# Fitting a minibinder to the acetolactate synthase small subunit

How does a small protein cover a greasy patch that has charges all around it? At this site, leucine and isoleucine side chains lie among glutamates and aspartates, next to a helix bearing tyrosine and arginine. A binder has to bury the hydrocarbon while leaving the polar groups with either water or a new partner.

The target is the small subunit of acetolactate synthase from an unclassified Candidatus Omnitrophota bacterium, or possibly one domain of it.

Target sequence: MASERHTISCLVENHFGVLSRVSGLISARGFNIDSLTVSTTEDPTISRMTIVVDADALKLEQVKHQLYRLIDVIDVQELREGAFIDRELLLARVNANGAARAELERVASQFGGKLADAGDRSVVIEASGDTKTLDRLVERLKPHGITKLVRTGRVALEK

The starting design is an 87-residue minibinder that meets the target mainly with its strands.

Starting sequence: MVVRIVADRDAIRVYLNGRLVLDVPRRDVEALALFWKTAAGRWQRFRVSKDTPDADYVARIDRNDGEPFVKVVYTDGRVEKVELRDQ

A model of the two together, with the target as the first chain:
């Protein structure tokens, strides 16, 4: 079975060492973490971790089970395609000469973003949106030469 | 709703409104935790591990609060979730 990306939402106590144990558990099972975001929730003593992993379906169930074995983990939920809202922030430094700058501004605008910085030889493009939209933006920017790409990773909330 | 957790050296027992709903040998339990979310959005919890002193804990859970549950992590690696529903 081919591996694919999955989004896990994990509700944890905001407690010393929890992140280390979560990442260690995933690493020990040989899963690759594509992104991990962590922040407090509406309860400041509780954090939500959004973890994007590349795994097949059987390995994903193992990860969910192993996470839930941690006593500090209150809840583990897989967010299924089409059943969640996701957002991410992207900053990309892209090579730009004079003619390319206007094109890059147009591309940024098409994806709801903007130029956050404009220099003589490069620009910084800022955009927010769902992960798939930002992936398309990255593909659109590649021909110009992306010299630095920074993405926050996915935050997600089920519908 | 009233949830009571009594942990002695032999067993951990969970009561819902006086009714025994969970009775597990202490030696089989790595950790047990009670969780519930209040109507105000705050998580409340109580936990017992195999090395915790004896305990007699009482939680009074408002009917407008979220449903409480107990999570049990066993020494053999099993995990059990017991939802506590008052009727």
């Amino acid at each position: 079975m081919a591996s694919e990306r999955h989004t896990i939402s994990c509700l944890v106590e905001n407690h010393f060492g929890v992140l280390s144990r979560v990442s260690g558990l995933i690493s020990a099972r040989g899963f690759n973490i594509d992104s991990l975001t962590v922040s407090t929730t509406e309860d400041p003593t509780i954090s939500r971790m959004t973890i994007v992993v590349d795994a097949d379906a059987l390995k994903l169930e193992q990860v969910k089970h192993q996470l839930y074995r941690l006593i500090d983990v209150i809840d583990v939920q897989e967010l299924r395609e089409g059943a969640f809202i996701d957002r991410e922030l992207l900053l990309a430094r892209v090579n730009a000469n004079g003619a390319a700058r206007a094109e890059l501004e147009r591309v940024a605008s098409q994806f709801g973003g903007k130029l956050a910085d404009a220099g003589d030889r490069s620009v910084v493009i800022e955009a927010s949106g769902d992960t798939k939209t930002l992936d398309r933006l990255v593909e659109r920017l590649k021909p110009h030469g992306i010299t630095k790409l920074v993405r926050t990773g996915r935050v997600a909330l089920e519908k | 709703m009233v949830v009571r957790i009594v942990a002695d050296r032999d067993a951990i027992r969970v009561y819902l409104n006086g009714r025994l709903v969970l009775d597990v040998p202490r030696r089989d339990v790595e950790a047990l935790a009670l969780f519930w979310k209040t109507a105000a959005g705050r998580w409340q919890r109580f936990r017992v591990s195999k090395d915790t002193p004896d305990a007699d804990y009482v939680a009074r859970i408002d009917r407008n609060d979220g449903e409480p549950f107990v999570k049990v992590v066993y020494t053999d690696g099993r995990v059990e979730k017991v939802e506590l529903r008052d009727q």

All structures and effects described here come from computation, and none from experiment. Each variant carries one substitution in the binder and is compared with the parent sequence, meaning the best design up to that point.

## The starting interface and its margins

At the outset, the binder's Trp43 rests on the target's Leu11, Ile46 and Ile74, while the binder's Lys71 hydrogen bonds to the target backbone at Tyr68, Leu70 and Val73.

Consider Arg45→Asn, where the binder's arginine lies against the target's Glu13, forms a salt bridge with it and hydrogen bonds to the target's Thr45. The substitution tends to leave predicted binding alone. Asparagine still touches Glu13, now with a hydrogen bond. Nearby, the binder's Phe35 reaches Glu13 and its Arg47 bonds to the target's His15, which may make up for the lost charge pair. The parent stays.

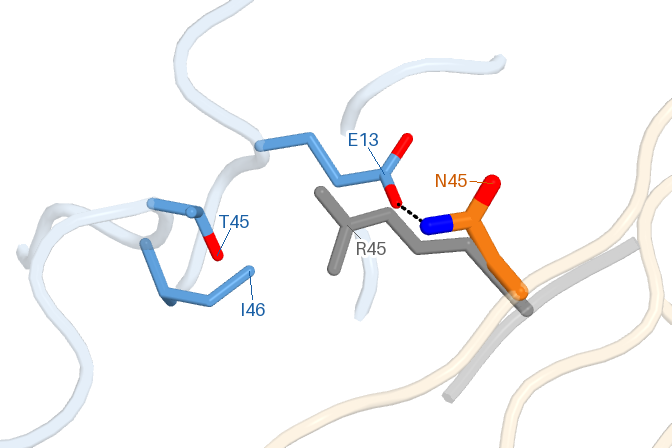
Arg45→Asn near the target's Glu13, Thr45 and Ile46, with the old side chain in gray, the new one in orange and target residues in blue. The close-ups each come from a single predicted structure, whose polar contacts are dashed; the discussion ignores those that don't recur across predictions.

The binder's Val79 nestles against Tyr68 and Arg69 on the target helix. The predicted consequence of Val79→Thr is preserved binding. Threonine touches the same residues, probably because it shares valine's branched shape, and its hydroxyl brings no evident benefit. Valine remains.

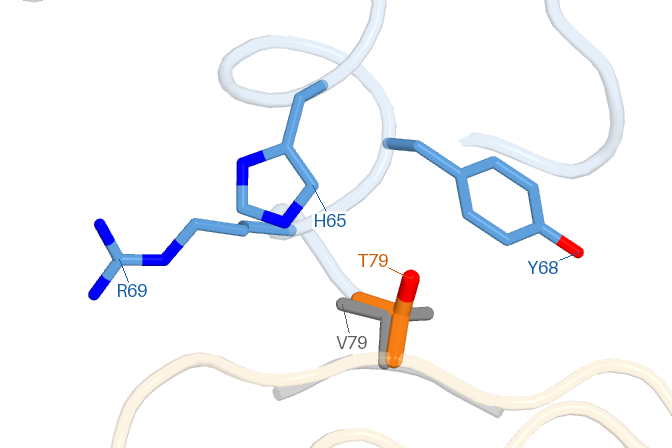
Val79→Thr beside the target's His65, Tyr68 and Arg69.

Asp65→Gly removes the side chain from a binder loop residue that has no steady contact with the target. Assessed computationally, the variant performs like the parent. Glycine makes no contact either, but the binder's Lys37 loses its salt bridge to the target's Glu42, and the binder's Arg42 leaves the target's Asp43. Those contacts seem to count for little, and the parent is kept.

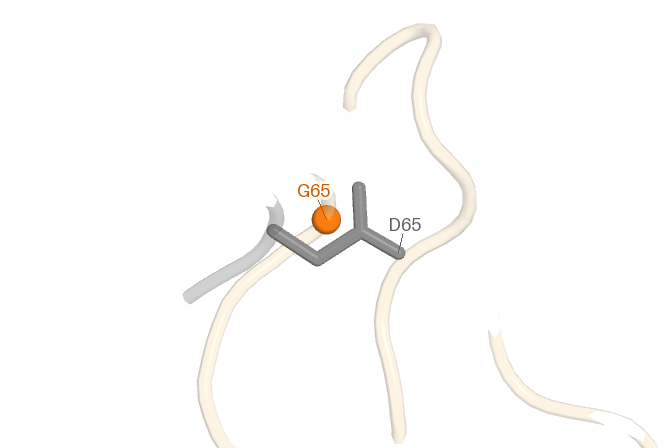
Asp65→Gly, with no target residue close enough to be drawn.

## Along the target helix

Consider Lys81→Met, at a strand position where the lysine only grazes the target's Tyr68. This tends to worsen predicted binding, and the variant cannot be placed on the target with confidence. Methionine might seem a natural neighbor for an aromatic ring, and so faint an original contact does not explain the loss. Lysine stays.

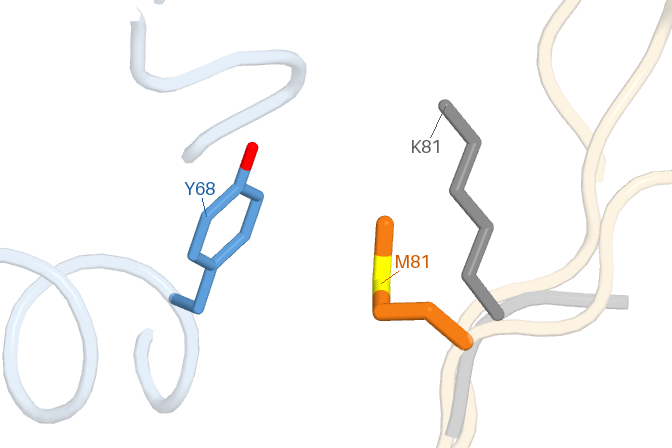
Lys81→Met next to the target's Tyr68.

Gly77 sits in a binder loop and makes a backbone hydrogen bond to the target's Arg69. The consequence of Gly77→Asp is strengthened binding in the model. Aspartate forms a salt bridge with Arg69, a hydrogen bond to the target's Gln66 and a backbone hydrogen bond to its His65. The binder's Tyr74 and Asp76 also gain backbone hydrogen bonds to Arg69, and farther away its Arg42 bonds to the backbone of the target's Glu42.

The likely reason is that a carboxylate complements this polar face of the helix, and may hold the flexible arginine where the surrounding backbone can reach it. This variant becomes the parent.

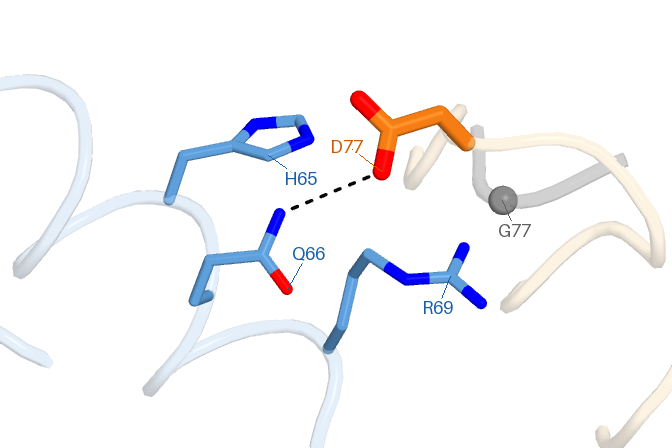
Gly77→Asp with the target's His65, Gln66 and Arg69.

## Around the acidic residues

Gly41→Glu adds a charged side chain to a binder strand, where the glycine just brushes the target's Glu42 and Asp43. The variant is predicted to underperform the parent by a wide margin, and no reliable bound arrangement emerges. Repulsion from those acidic residues is plausible, as is crowding or strain where glycine used to fit. Glycine is retained.

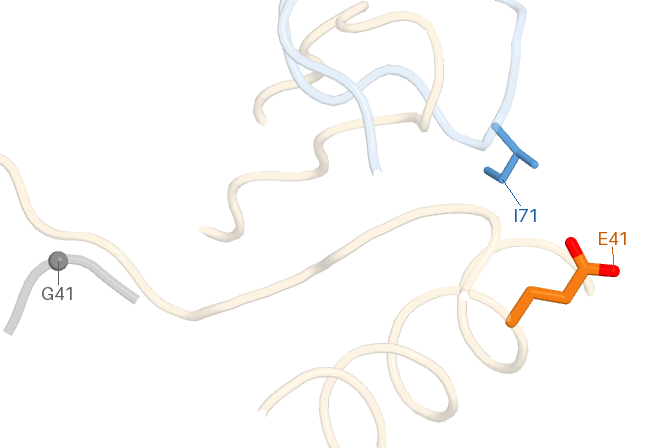
Gly41→Glu, laid onto the earlier design's pose, with the target's Ile71.

Consider Arg47→His, which replaces an arginine that forms salt bridges with the target's Glu13 and Asp72 and leans on its Ile71. This tends to improve predicted binding. Histidine gives up the salt bridges but hydrogen bonds to Glu13 and stays against Ile71, while the binder's Phe35 gains contact with Glu13.

Exposed salt bridges often yield little, since the charges must shed water and a long side chain must lose its freedom. A compact ring may supply polar and nonpolar contact at lower cost. His47 joins Asp77 in the parent.

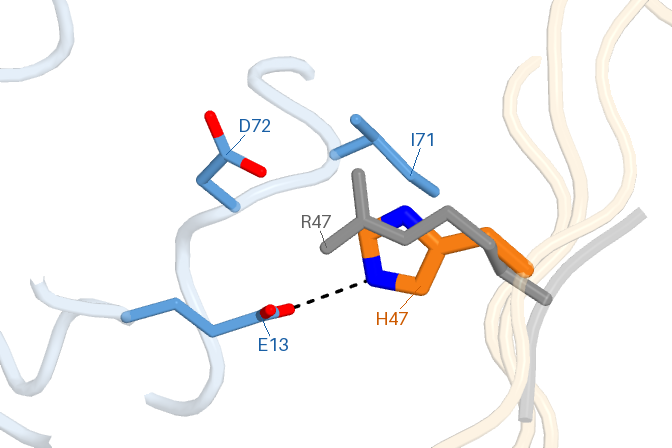
Arg47→His among the target's Glu13, Ile71 and Asp72.

The binder's Asp62 lies in a loop with no lasting target contact. The computed consequence of Asp62→Lys is preserved binding. Lysine finds no partner either, so the reversed charge is presumably too remote to matter. The parent is unchanged.

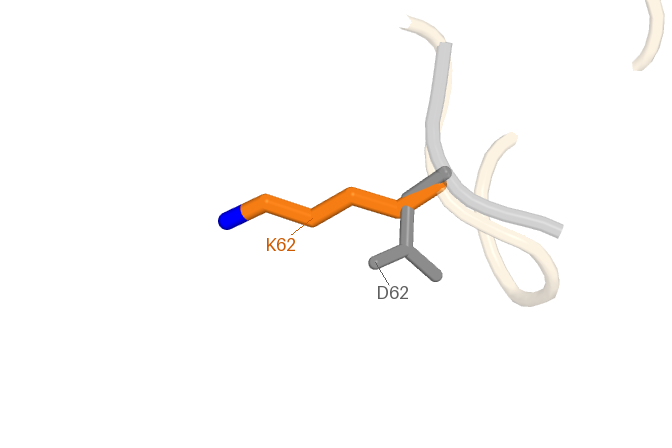
Asp62→Lys, with no target residue near enough to show.

## The hydrophobic patch and its rim

Phe35→Leu trades an aromatic ring, which lies against the target's Glu13 and Ile74, for a smaller aliphatic group. In the model, the binder performs like its parent. Leucine keeps the contact with Ile74 and loses that with Glu13, suggesting that covering the isoleucine is the main job here. Phenylalanine stays.

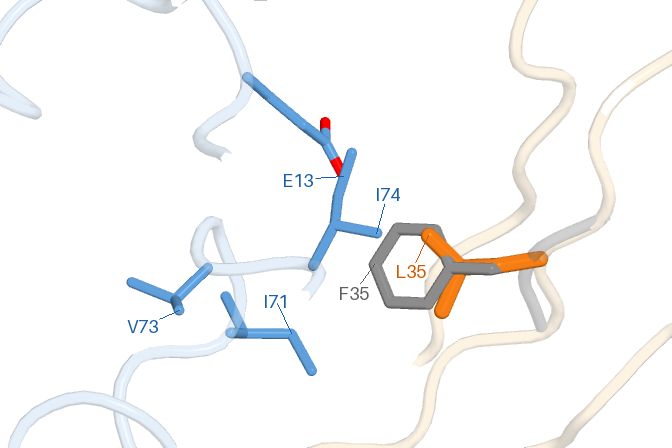
Phe35→Leu facing the target's Glu13, Ile71, Val73 and Ile74.

Consider Arg42→Lys, where the binder's arginine rests against the target's Asp43. Predicted binding tends to stay as it is. Lysine offers a similarly long, positive side chain and touches the same residue, so the guanidinium group appears unnecessary. The substitution is not carried forward.

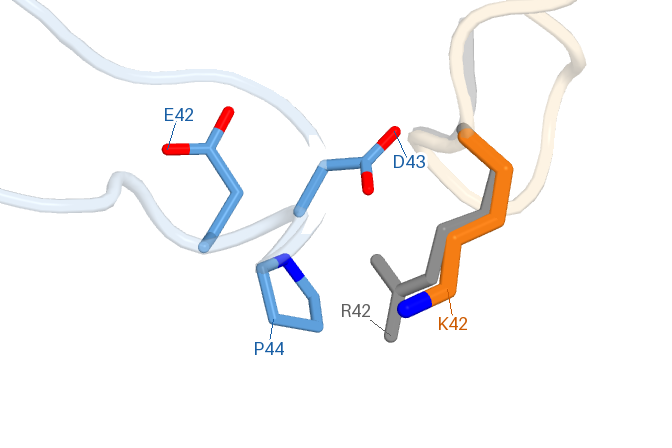
Arg42→Lys by the target's Glu42, Asp43 and Pro44.

Back beside the helix, Lys81→Ala shortens the lysine that skims the target's Tyr68. The expected consequence is preserved binding. Alanine sits against the tyrosine, so neither lysine's charge nor its length seems essential. Lost charge is therefore a poor explanation for the methionine result, though that variant had an earlier parent. Lysine is kept.

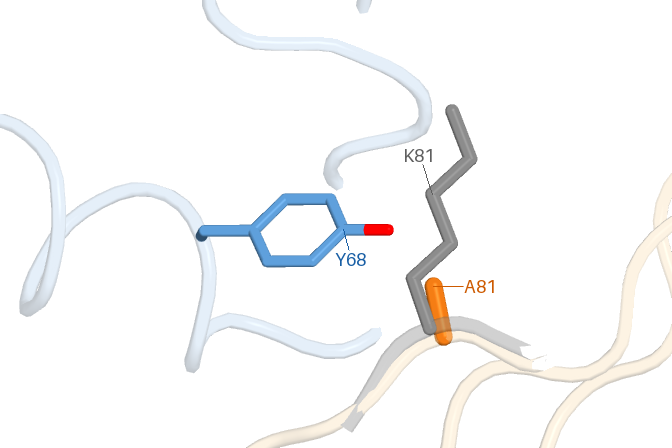
Lys81→Ala next to the target's Tyr68.

Phe35→Trp enlarges the ring that contacts the target's Glu13 and Ile74. Assessed against the parent, the variant is predicted to bind about equally well. Tryptophan keeps those contacts, hydrogen bonds to Glu13 and reaches the target's Val73. The binder's Trp43 and Phe69 also gain contact with the target's Asp43 and Ile74, respectively, but the binder's Arg45 loses its salt bridge to Glu13.

Leucine, phenylalanine and tryptophan all cover Ile74 and fare alike, which suggests that extra contacts here add little overall. The parent stays.

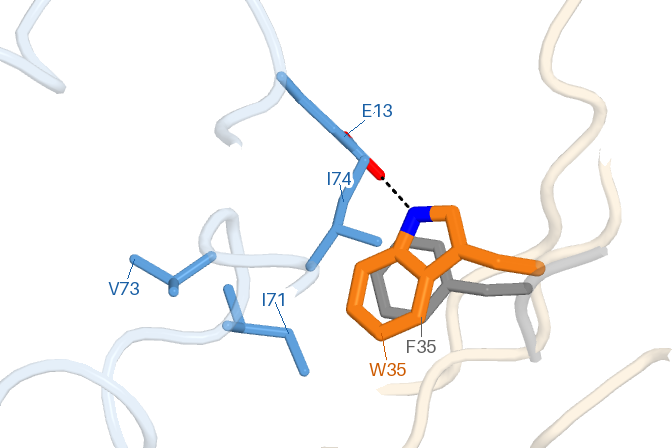
Phe35→Trp facing the target's Glu13, Ile71, Val73 and Ile74.

Consider Arg45→Ser, which removes the arginine that still presses on the target's Glu13, pairs with its charge and hydrogen bonds to the target's Thr45. This tends to improve modelled binding. Serine keeps just a hydrogen bond to Glu13. The binder's His47 now touches the target's His15, while the binder's Lys37 loses its salt bridge to the target's Glu42.

As with asparagine, a neutral hydrogen-bond donor seems enough for Glu13. Serine may do better because its small size lets the neighbors settle closer, but asparagine was tried before Asp77 and His47 were present, so the comparison is imperfect. Ser45 enters the parent.

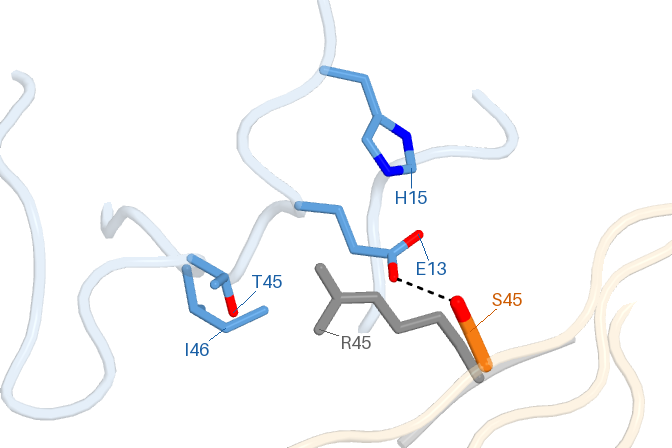
Arg45→Ser near the target's Glu13, His15, Thr45 and Ile46.

In this parent, the binder's Arg42 both touches the target's Asp43 and forms a salt bridge with it. The predicted consequence of Arg42→Phe is preserved binding. The ring lies against Asp43 without the charge pair, and the binder's Trp43 loses touch with the target's Leu11. With lysine and phenylalanine both tolerated, this position appears to need no particular charge. Arginine remains.

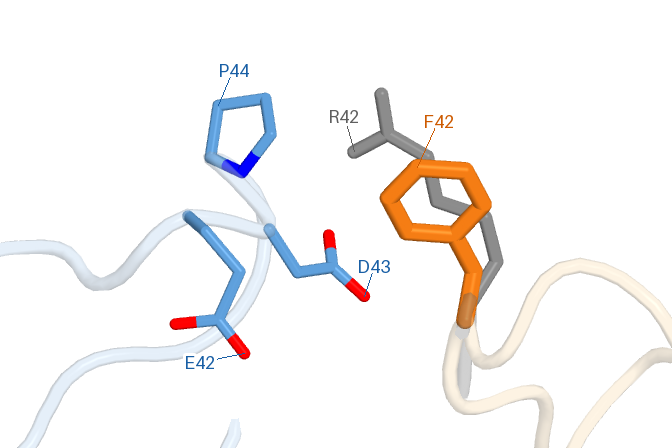
Arg42→Phe by the target's Glu42, Asp43 and Pro44.

## The strands near the target's Ile71

Glu80→Leu alters a strand residue that makes no consistent contact with the target. The binder is computed to perform like the parent. Leucine does not reach the target either, and the loss of the salt bridge between the binder's Arg42 and the target's Asp43 again suggests that this pair is dispensable. Glutamate stays.

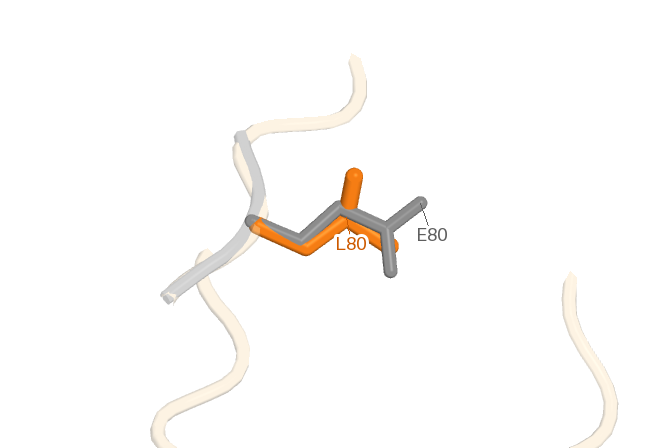
Glu80→Leu, with no target residue close enough to appear.

Consider Val73→Tyr, where the binder's valine fits against the target's Arg69 and Ile71. This tends to worsen predicted binding severely, leaving no trustworthy model of the complex. The space probably suits a compact side chain, and a tyrosine ring could push the surfaces apart next to the hydrogen bonds around Arg69. Valine is retained.

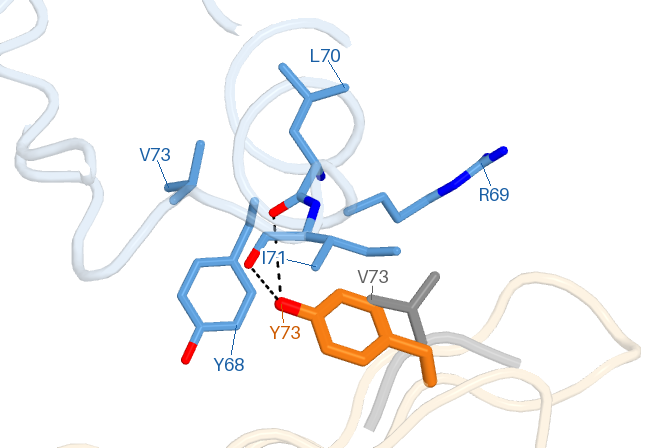
The binder's Val73→Tyr with the target's Tyr68, Arg69, Leu70, Ile71 and Val73.

The binder's Ala31 sets its methyl group against the target's Ile71. The consequence of Ala31→Ser is weakened binding in the prediction. Serine still touches the isoleucine but gains no hydrogen bond to the target, so the likely cost is a hydroxyl partly removed from water against a hydrocarbon surface. Alanine stays.

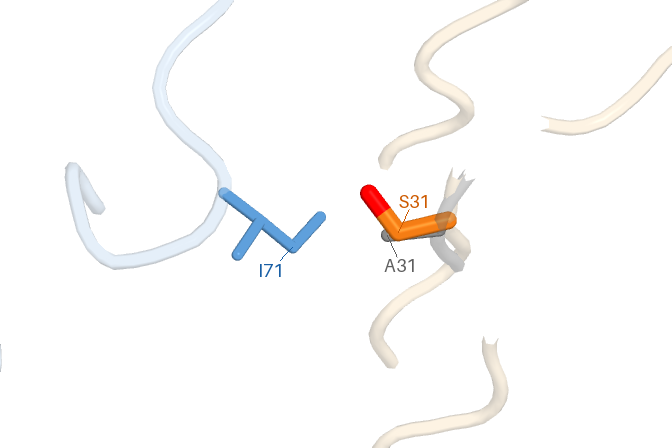
Ala31→Ser against the target's Ile71.

## What the target asks of a binder

The best design carries Arg45→Ser + Arg47→His + Gly77→Asp. It has a confidently modelled interface and is predicted to bind far better than the starting design.

Final sequence: MVVRIVADRDAIRVYLNGRLVLDVPRRDVEALALFWKTAAGRWQSFHVSKDTPDADYVARIDRNDGEPFVKVVYTDDRVEKVELRDQ

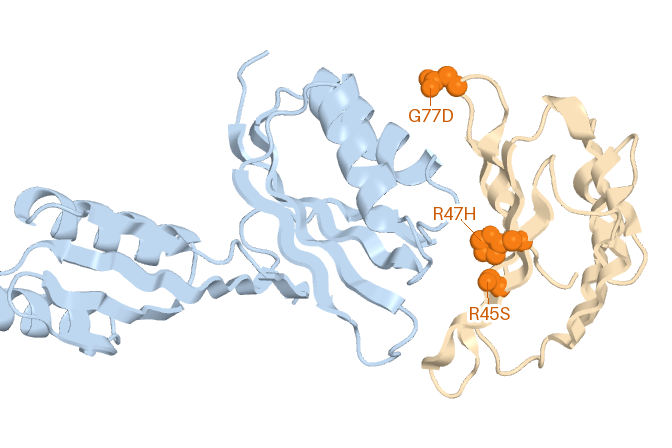
The final complex, with the target in pale blue, the binder in pale orange and the side chains that differ from the start as orange spheres.

The predictions favor small, nonpolar side chains around the target's Ile71, supplied by the binder's Ala31, Ala33 and Val73. Binder position 35 accepts hydrophobic residues of several sizes over the target's Ile74. The binder's Trp43 covers the hydrophobic patch and its Lys71 bonds to the backbone at the end of the target helix, although neither was varied, so their importance is inferred from contacts alone.

At the polar edges, the predictions favor different chemistry on each side. The target's Arg69 suits an aspartate at binder position 77, backed by neighboring backbone hydrogen bonds, with valine or threonine at 79 resting on the helix. The target's Glu13 is better served by compact hydrogen-bonding residues, serine at 45 and histidine at 47, than by arginines. Binder positions 42, 62, 65 and 80 tolerate the substitutions tried.

The predictions weigh against a bulky ring at binder position 73, a hydroxyl at 31, glutamate in place of Gly41 and, for unclear reasons, methionine at 81. Overall, they favor a close fit and well-placed polar partners over simply accumulating salt bridges.